The target is the B5 domain of the phenylalanine--tRNA ligase beta subunit from Cupriavidus pinatubonensis.

Target sequence: PQRRPVSLRLARAERVLGIELSSAVVADVFQRLQLPFTRSQGADGEVFEVTPPSYRFDIEIEEDLIEEVARIYGFERIAA

Starting nanobody binder, numbered sequentially along the chain: QVQLVESGGGMVQPGGSLRLSCAASGFTFSDTAMSWVRRAPGKGPEWVSSIFSTGRNKLYADSVKGRFTISRDNAKNTLYLQMNSLKPEDTALYYCAKKSYSIAEGFSDWGQGTQVTVSS

Structure prediction before any mutation:
């Protein structure tokens, strides 16, 4: 059984996080987390449509996806 | 001129609590991801926690999860770190750090640090 897709708007994610994001960076995050996705162009730029696996109950809305991007972004590897 | 000024450090016994503050000026605080980074004696910098521009998204190093809480007050341009259940290994100079907007760059500005010492 498939979950309903959750949208992540790239520009929205940038505003919420206060950091520059690229399509490639976000795609890499979702690939590393094994989250199937597609990409499209919306009114305000690129949109990711992500279908979370059934066991990821913690991913339901756009803000959950933004948190995953933030978590994988890797602040610890830039603290030098 | 970006300025970051940390305060709230001190000496505390194991199990105690401290609240650190960082007063920010010289940039649009509400648009900027902010972090706490610490440097223990004889060690390099260790990332502790980050909070994103709206204050909604927060990240913690595994070593502090459940004990530390990062927060921000965008109206007062102030970053906070509530530290509970402090341990001797938390002894360090704690820095407030401003994240560069560019993903290719790390932290663009740092404060002077505030010393936290946990010992009996």
């Amino acid at each position: 059984p498939q979950r309903r897709p959750v949208s992540l708007r790239l520009a929205r994610a940038e505003r919420v996080l206060g950091i520059e994001l690229s399509s490639a960076v976000v795609a890499d995050v979702f690939q590393r987390l094994q989250l199937p996705f597609t990409r499209s162009q919306g009114a305000d730029g690129e949109v990711f449509e992500v279908t979370p696996p059934s066991y990821r109950f913690d991913i339901e809305i756009e803000e959950d996806l933004i948190e995953e991007v933030a978590r994988i972004y890797g602040f610890e590897r830039i603290a030098a | 001129q970006v300025q970051l000024v940390e305060s709230g450090g001190g000496m505390v016994q194991p199990g105690g609590s401290l609240r650190l503050s960082c007063a920010a000026s010289g940039f649009t605080f509400s648009d900027t991801a902010m972090s706490w980074v610490r440097r223990a004696p004889g060690k390099g910098p260790e990332w502790v926690s980050s909070i994103f521009s709206t204050g909604r998204n927060k990240l913690y190093a595994d070593s502090v999860k459940g004990r530390f809480t990062i927060s921000r007050d965008n109206a007062k341009n102030t970053l906070y770190l509530q530290m509970n259940s402090l341990k001797p290994e938390d002894t360090a100079l704690y820095y407030c750090a401003k994240k560069s907007y560019s993903i290719a760059e790390g932290f663009s500005d740092w404060g002077q640090g505030t010393q936290v010492t946990v010992s009996s």

All structures and effects on binding are computed rather than measured, so they may be mistaken.

Problem 1. Binder S53, in CDR2, hydrogen-bonds to the backbone of target R15 and V16. What does S53A do?

Solution. Predicted affinity rises sharply, and this variant becomes the incumbent, the design on which changes are made. A53 forms backbone-to-backbone hydrogen bonds with target V16 and L17, while binder N57 gains a hydrogen bond to target E67. Removing the hydroxyl may let the two backbones pair directly.

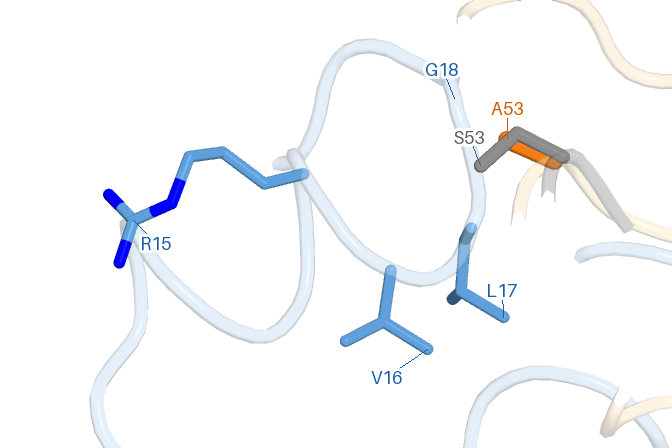
S53A beside target R15, V16 and L17, with the old side chain gray, the new one orange and target residues blue. Each close-up shows one of several predicted models, with close polar atoms joined by dashes; only those that persist from model to model count as bonds in the text.

Problem 2. In CDR3, binder I103 packs against target E20, V25, Y73 and R77, and its backbone hydrogen-bonds to that glutamate. How does I103V fare?

Solution. It ranks far lower, with no reliable binding pose. Valine is only one carbon smaller, but that reach may be needed to span these residues.

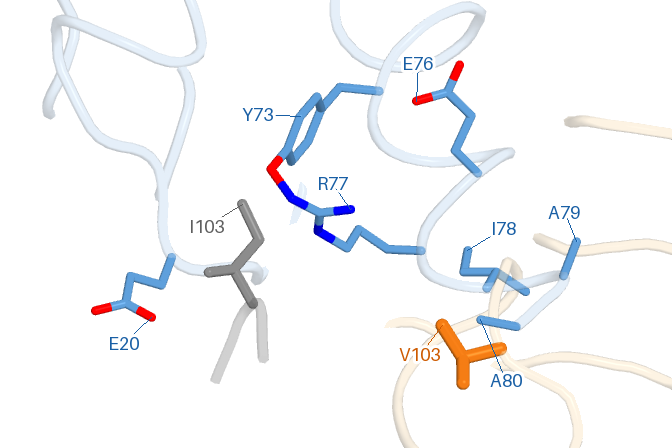
I103V overlaid on the incumbent's pose, near target E20, Y73 and R77.

Problem 3. Binder F52, in CDR2, rests against target L17, I19 and A70. What follows from F52L?

Solution. Predicted affinity falls steeply, and the binder cannot be placed with confidence. Leucine is also hydrophobic, so this nonpolar patch probably needs the ring's broad, flat shape.

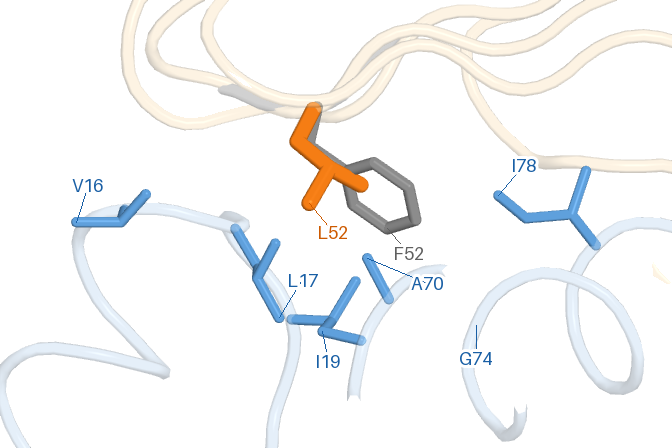
F52L overlaid on the incumbent's pose, near target L17, I19 and A70.

Problem 4. Binder N57, in CDR2, touches target L17 and hydrogen-bonds to target E67. Does N57D help or hurt?

Solution. It is expected to hurt badly, and no dependable complex emerges. Aspartate keeps the size but trades a hydrogen-bond donor for a negative charge, which likely repels target E67.

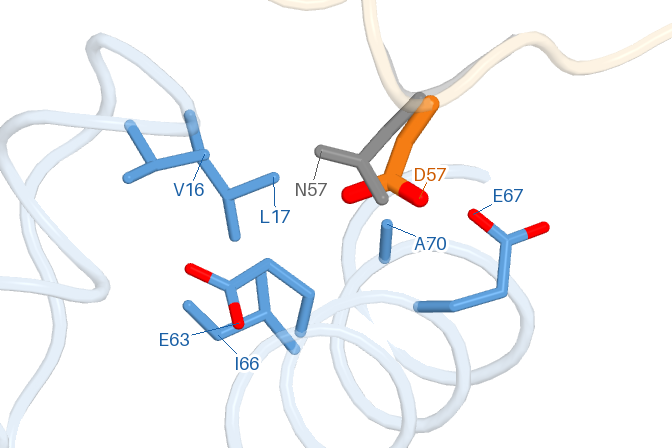
N57D overlaid on the incumbent's pose, near target L17, E63 and E67.

Problem 5. Binder L59, in CDR2, lies against target A70, R71 and F75. Where does L59Y rank?

Solution. Far lower than the incumbent, and its binding mode is uncertain. The longer, rigid tyrosine may not fit where leucine does.

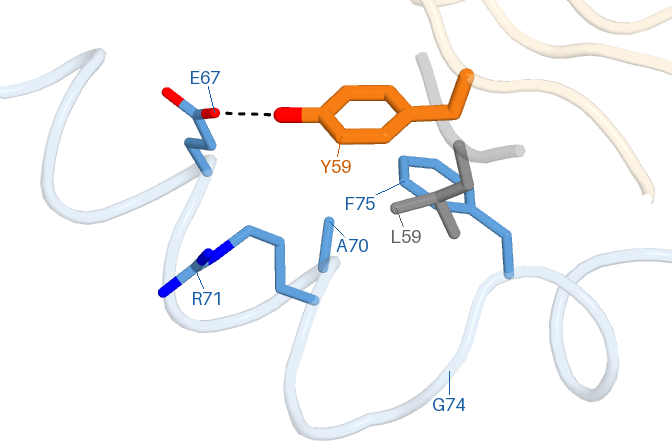
L59Y with target A70, R71 and F75.

Problem 6. Binder N57 still contacts target L17 and E67. What happens with the positively charged N57R?

Solution. Predicted affinity drops a long way, leaving no trustworthy pose. Arginine could in principle pair with glutamate, but it may be too long, or its charge may be poorly tolerated beside target L17.

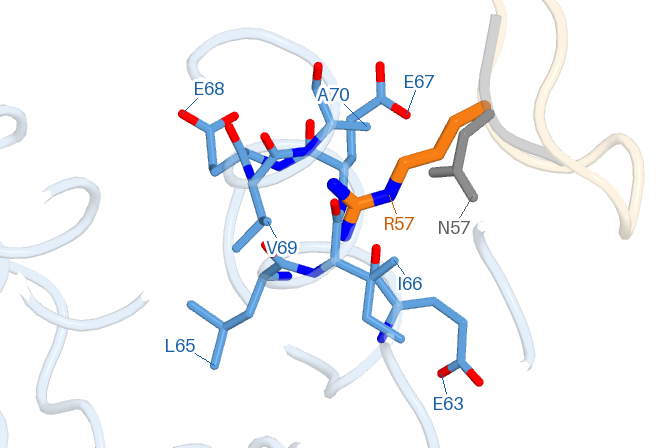
N57R overlaid on the incumbent's pose, near target E63, I66 and E67.

Problem 7. Binder A33, in CDR1, only grazes target L17, G18 and I19. What is the effect of A33Q?

Solution. The variant ranks much lower and finds no convincing placement. A light contact need not mean spare room, and glutamine probably crowds this mostly nonpolar stretch.

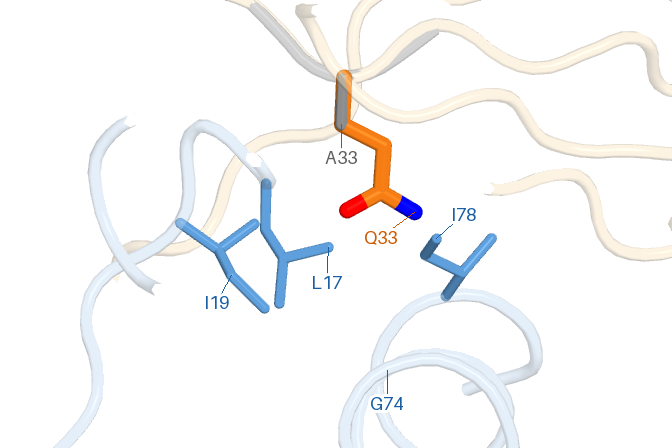
A33Q overlaid on the incumbent's pose, near target L17 and I19.

Problem 8. Binder A53 pairs its backbone with target V16 and L17. How does A53M compare?

Solution. The change is expected to hurt severely, and the complex is no longer well defined. Since alanine also outranks serine, the backbone pairing seems to favor a side chain that is both small and nonpolar.

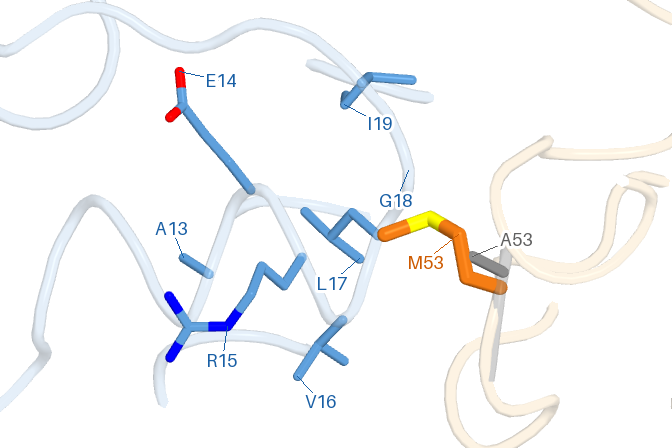
A53M overlaid on the incumbent's pose, near target R15, V16 and L17.

Problem 9. Binder S50, in CDR2, makes glancing contact with target I78. What does S50Y bring?

Solution. A large fall in predicted affinity, without a credible pose. Tyrosine may need more space than the interface leaves here.

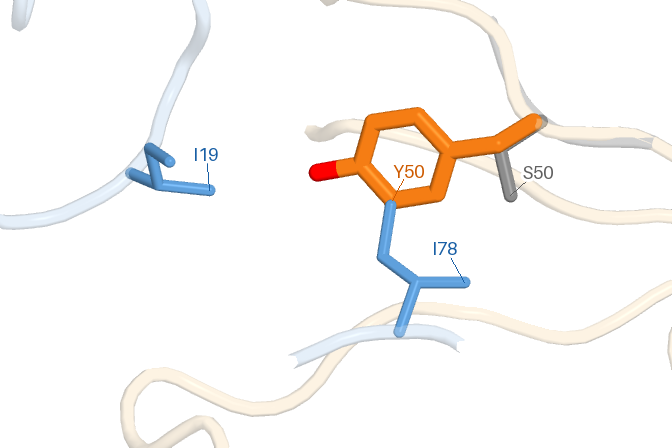
S50Y overlaid on the incumbent's pose, near target I19 and I78.

Problem 10. Binder A104, in CDR3, has no consistent contact with the target. How does A104E fare?

Solution. It ranks higher and joins S53A in the incumbent. E104 brushes target R77, and binder framework residue W47 now packs against target A79. Attraction between glutamate and arginine is a plausible reason, although their direct contact is slight.

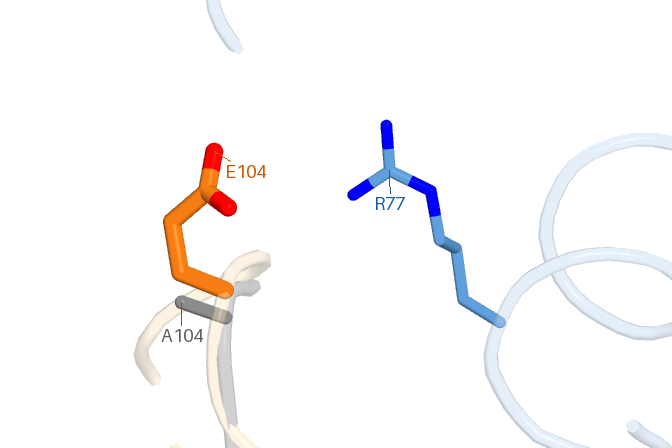
A104E with target R77.

Problem 11. Binder N57 now touches target L17 and A70 and keeps its hydrogen bond to target E67. What does N57Y do?

Solution. Predicted affinity falls. Y57 packs against target V16, L17, I66 and E67 and hydrogen-bonds to the backbone of target E63. However, the hydrogen bond to E67 disappears, as does one from the binder's I103 backbone to target R77. Those losses may outweigh the wider packing.

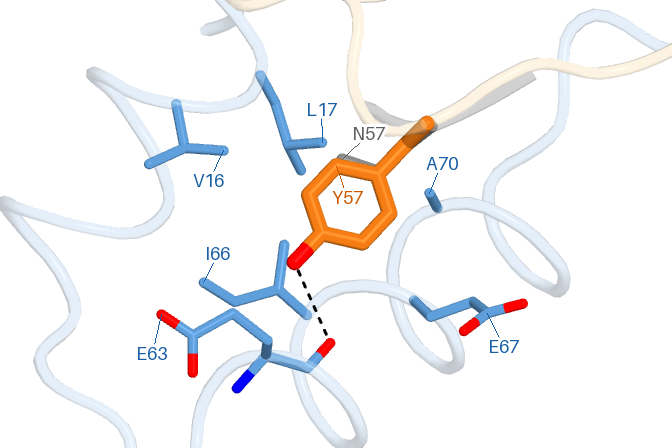
N57Y with target V16, L17, E63, I66 and E67.

Problem 12. Binder S102, in CDR3, lightly contacts target E20. What is expected of S102G?

Solution. It ranks far lower, with no settled pose. That light contact does not explain so large an effect. Glycine may loosen the loop that positions binder Y101 and I103.

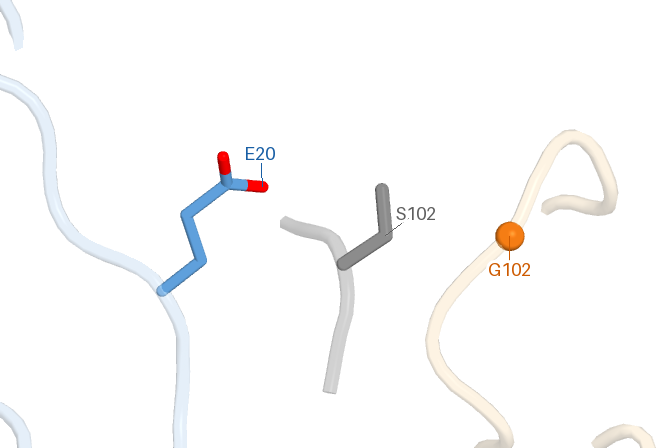
S102G overlaid on the incumbent's pose, near target E20.

Problem 13. Binder K99, in CDR3, hydrogen-bonds to target Y73 and packs against target I78. Does K99N help or hurt?

Solution. It is expected to help, and the incumbent takes it on. N99 scarcely reaches target I78, but binder E104 now hydrogen-bonds to target Y73. Binder I103 gains packing with target I19 and I78, giving up target V25 and its backbone bond to target R77. The shorter side chain perhaps lets its loop neighbors settle more favorably.

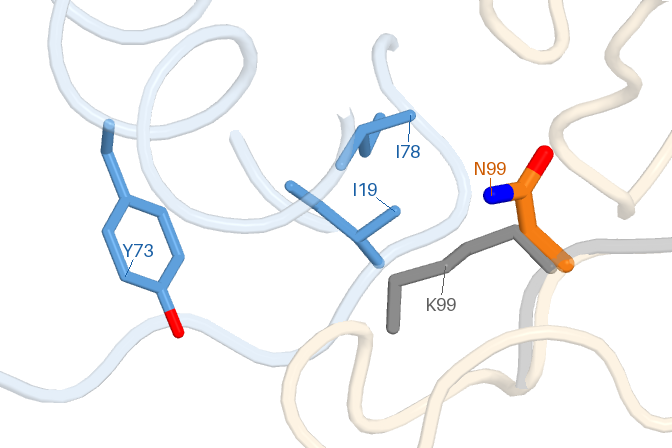
K99N with target I19, Y73 and I78.

Problem 14. Binder F107, in CDR3, leans on target I78. Where does F107K rank?

Solution. It ranks much lower, and no firm binding mode is predicted. A flexible, charged lysine is probably a poor substitute for a nonpolar ring against isoleucine.

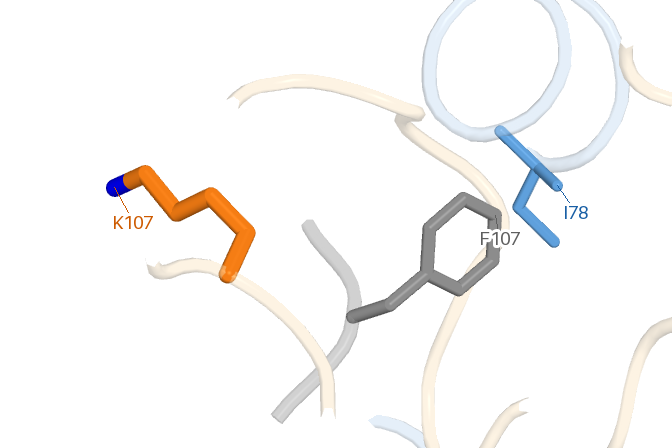
F107K overlaid on the incumbent's pose, near target I78.

Problem 15. Binder F52 now packs against target L17, I19, A70 and I78. What comes of F52Y?

Solution. Predicted affinity falls. Y52 keeps those partners and adds a hydrogen bond to the backbone of target A70, but the incumbent's salt bridge between binder E104 and target R77 is lost. Accommodating the hydroxyl may shift the binder, costing more than the new bond returns.

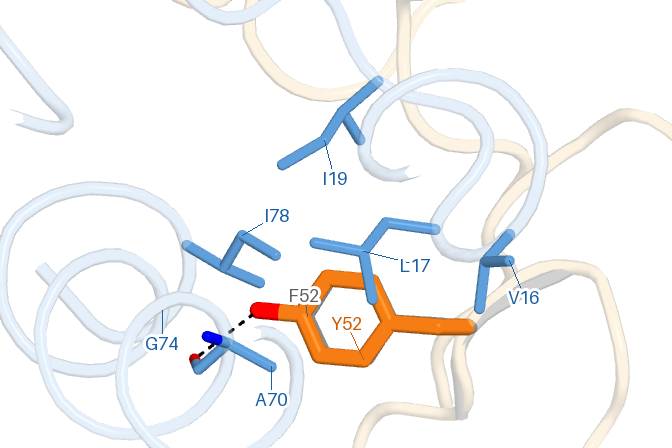
F52Y with target L17, I19, A70 and I78.

Problem 16. Binder F107 remains against target I78. How does F107N compare with the incumbent?

Solution. It is expected to hurt greatly, and the pose becomes unreliable. Neutral asparagine and charged lysine both fare poorly, which points to lost hydrophobic packing as the shared cause.

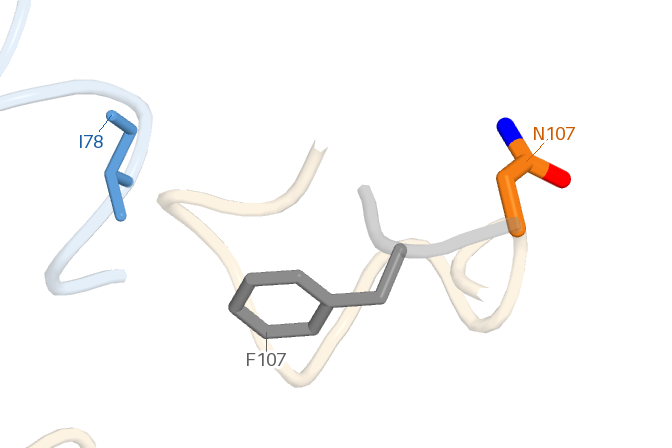
F107N overlaid on the incumbent's pose, near target I78.

Problem 17. Binder E104 hydrogen-bonds to target Y73, and both packs against and forms a salt bridge with target R77. What does E104W do?

Solution. The variant ranks lower. Tryptophan still lies against target R77 but makes neither polar interaction, suggesting that packing alone cannot replace the carboxylate.

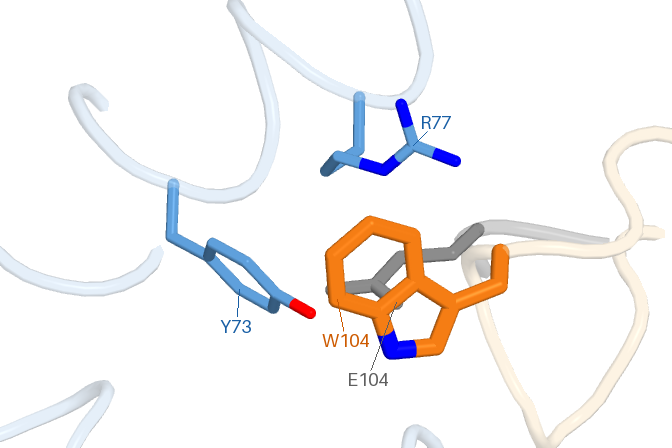
E104W with target Y73 and R77.

The best design overall carries S53A, K99N and A104E. It ranks far higher than the start and has a confidently predicted interface.

Final sequence: QVQLVESGGGMVQPGGSLRLSCAASGFTFSDTAMSWVRRAPGKGPEWVSSIFATGRNKLYADSVKGRFTISRDNAKNTLYLQMNSLKPEDTALYYCAKNSYSIEEGFSDWGQGTQVTVSS

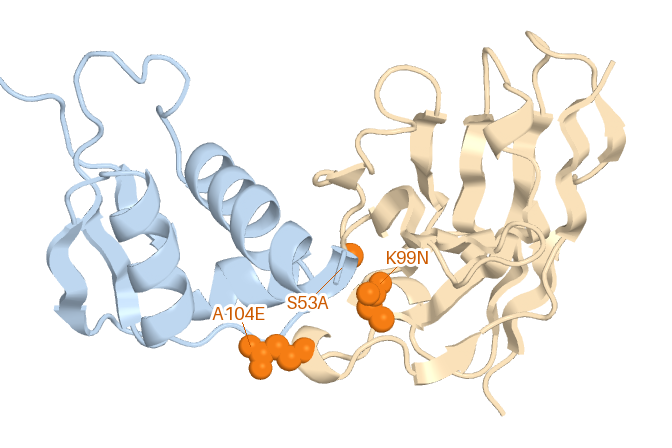
The final complex, with the target pale blue, the binder pale orange and the side chains changed by S53A, K99N and A104E as orange spheres.

The predictions favor a binder that covers the target's nonpolar L17, I19, A70, F75 and I78 with closely fitted hydrophobic side chains: phenylalanine at binder positions 52 and 107, isoleucine at 103 and leucine at 59, supported by framework W47. Backbone hydrogen bonds join binder A53, T54 and Y101 to target L17, V16 and E20, respectively, and small, nonpolar alanine is the preferred residue tried at 53.

Among polar side chains, the predictions favor binder N57 facing target E67, binder E104 facing target Y73 and R77, and asparagine over lysine at binder position 99. On the binder, they disfavor added bulk at 33, 50, 53 and 59, either charge or a tyrosine at 57, glycine at 102, tryptophan at 104 and polar residues at 107. Even close substitutes, such as leucine or tyrosine at 52 and valine at 103, are expected to weaken binding.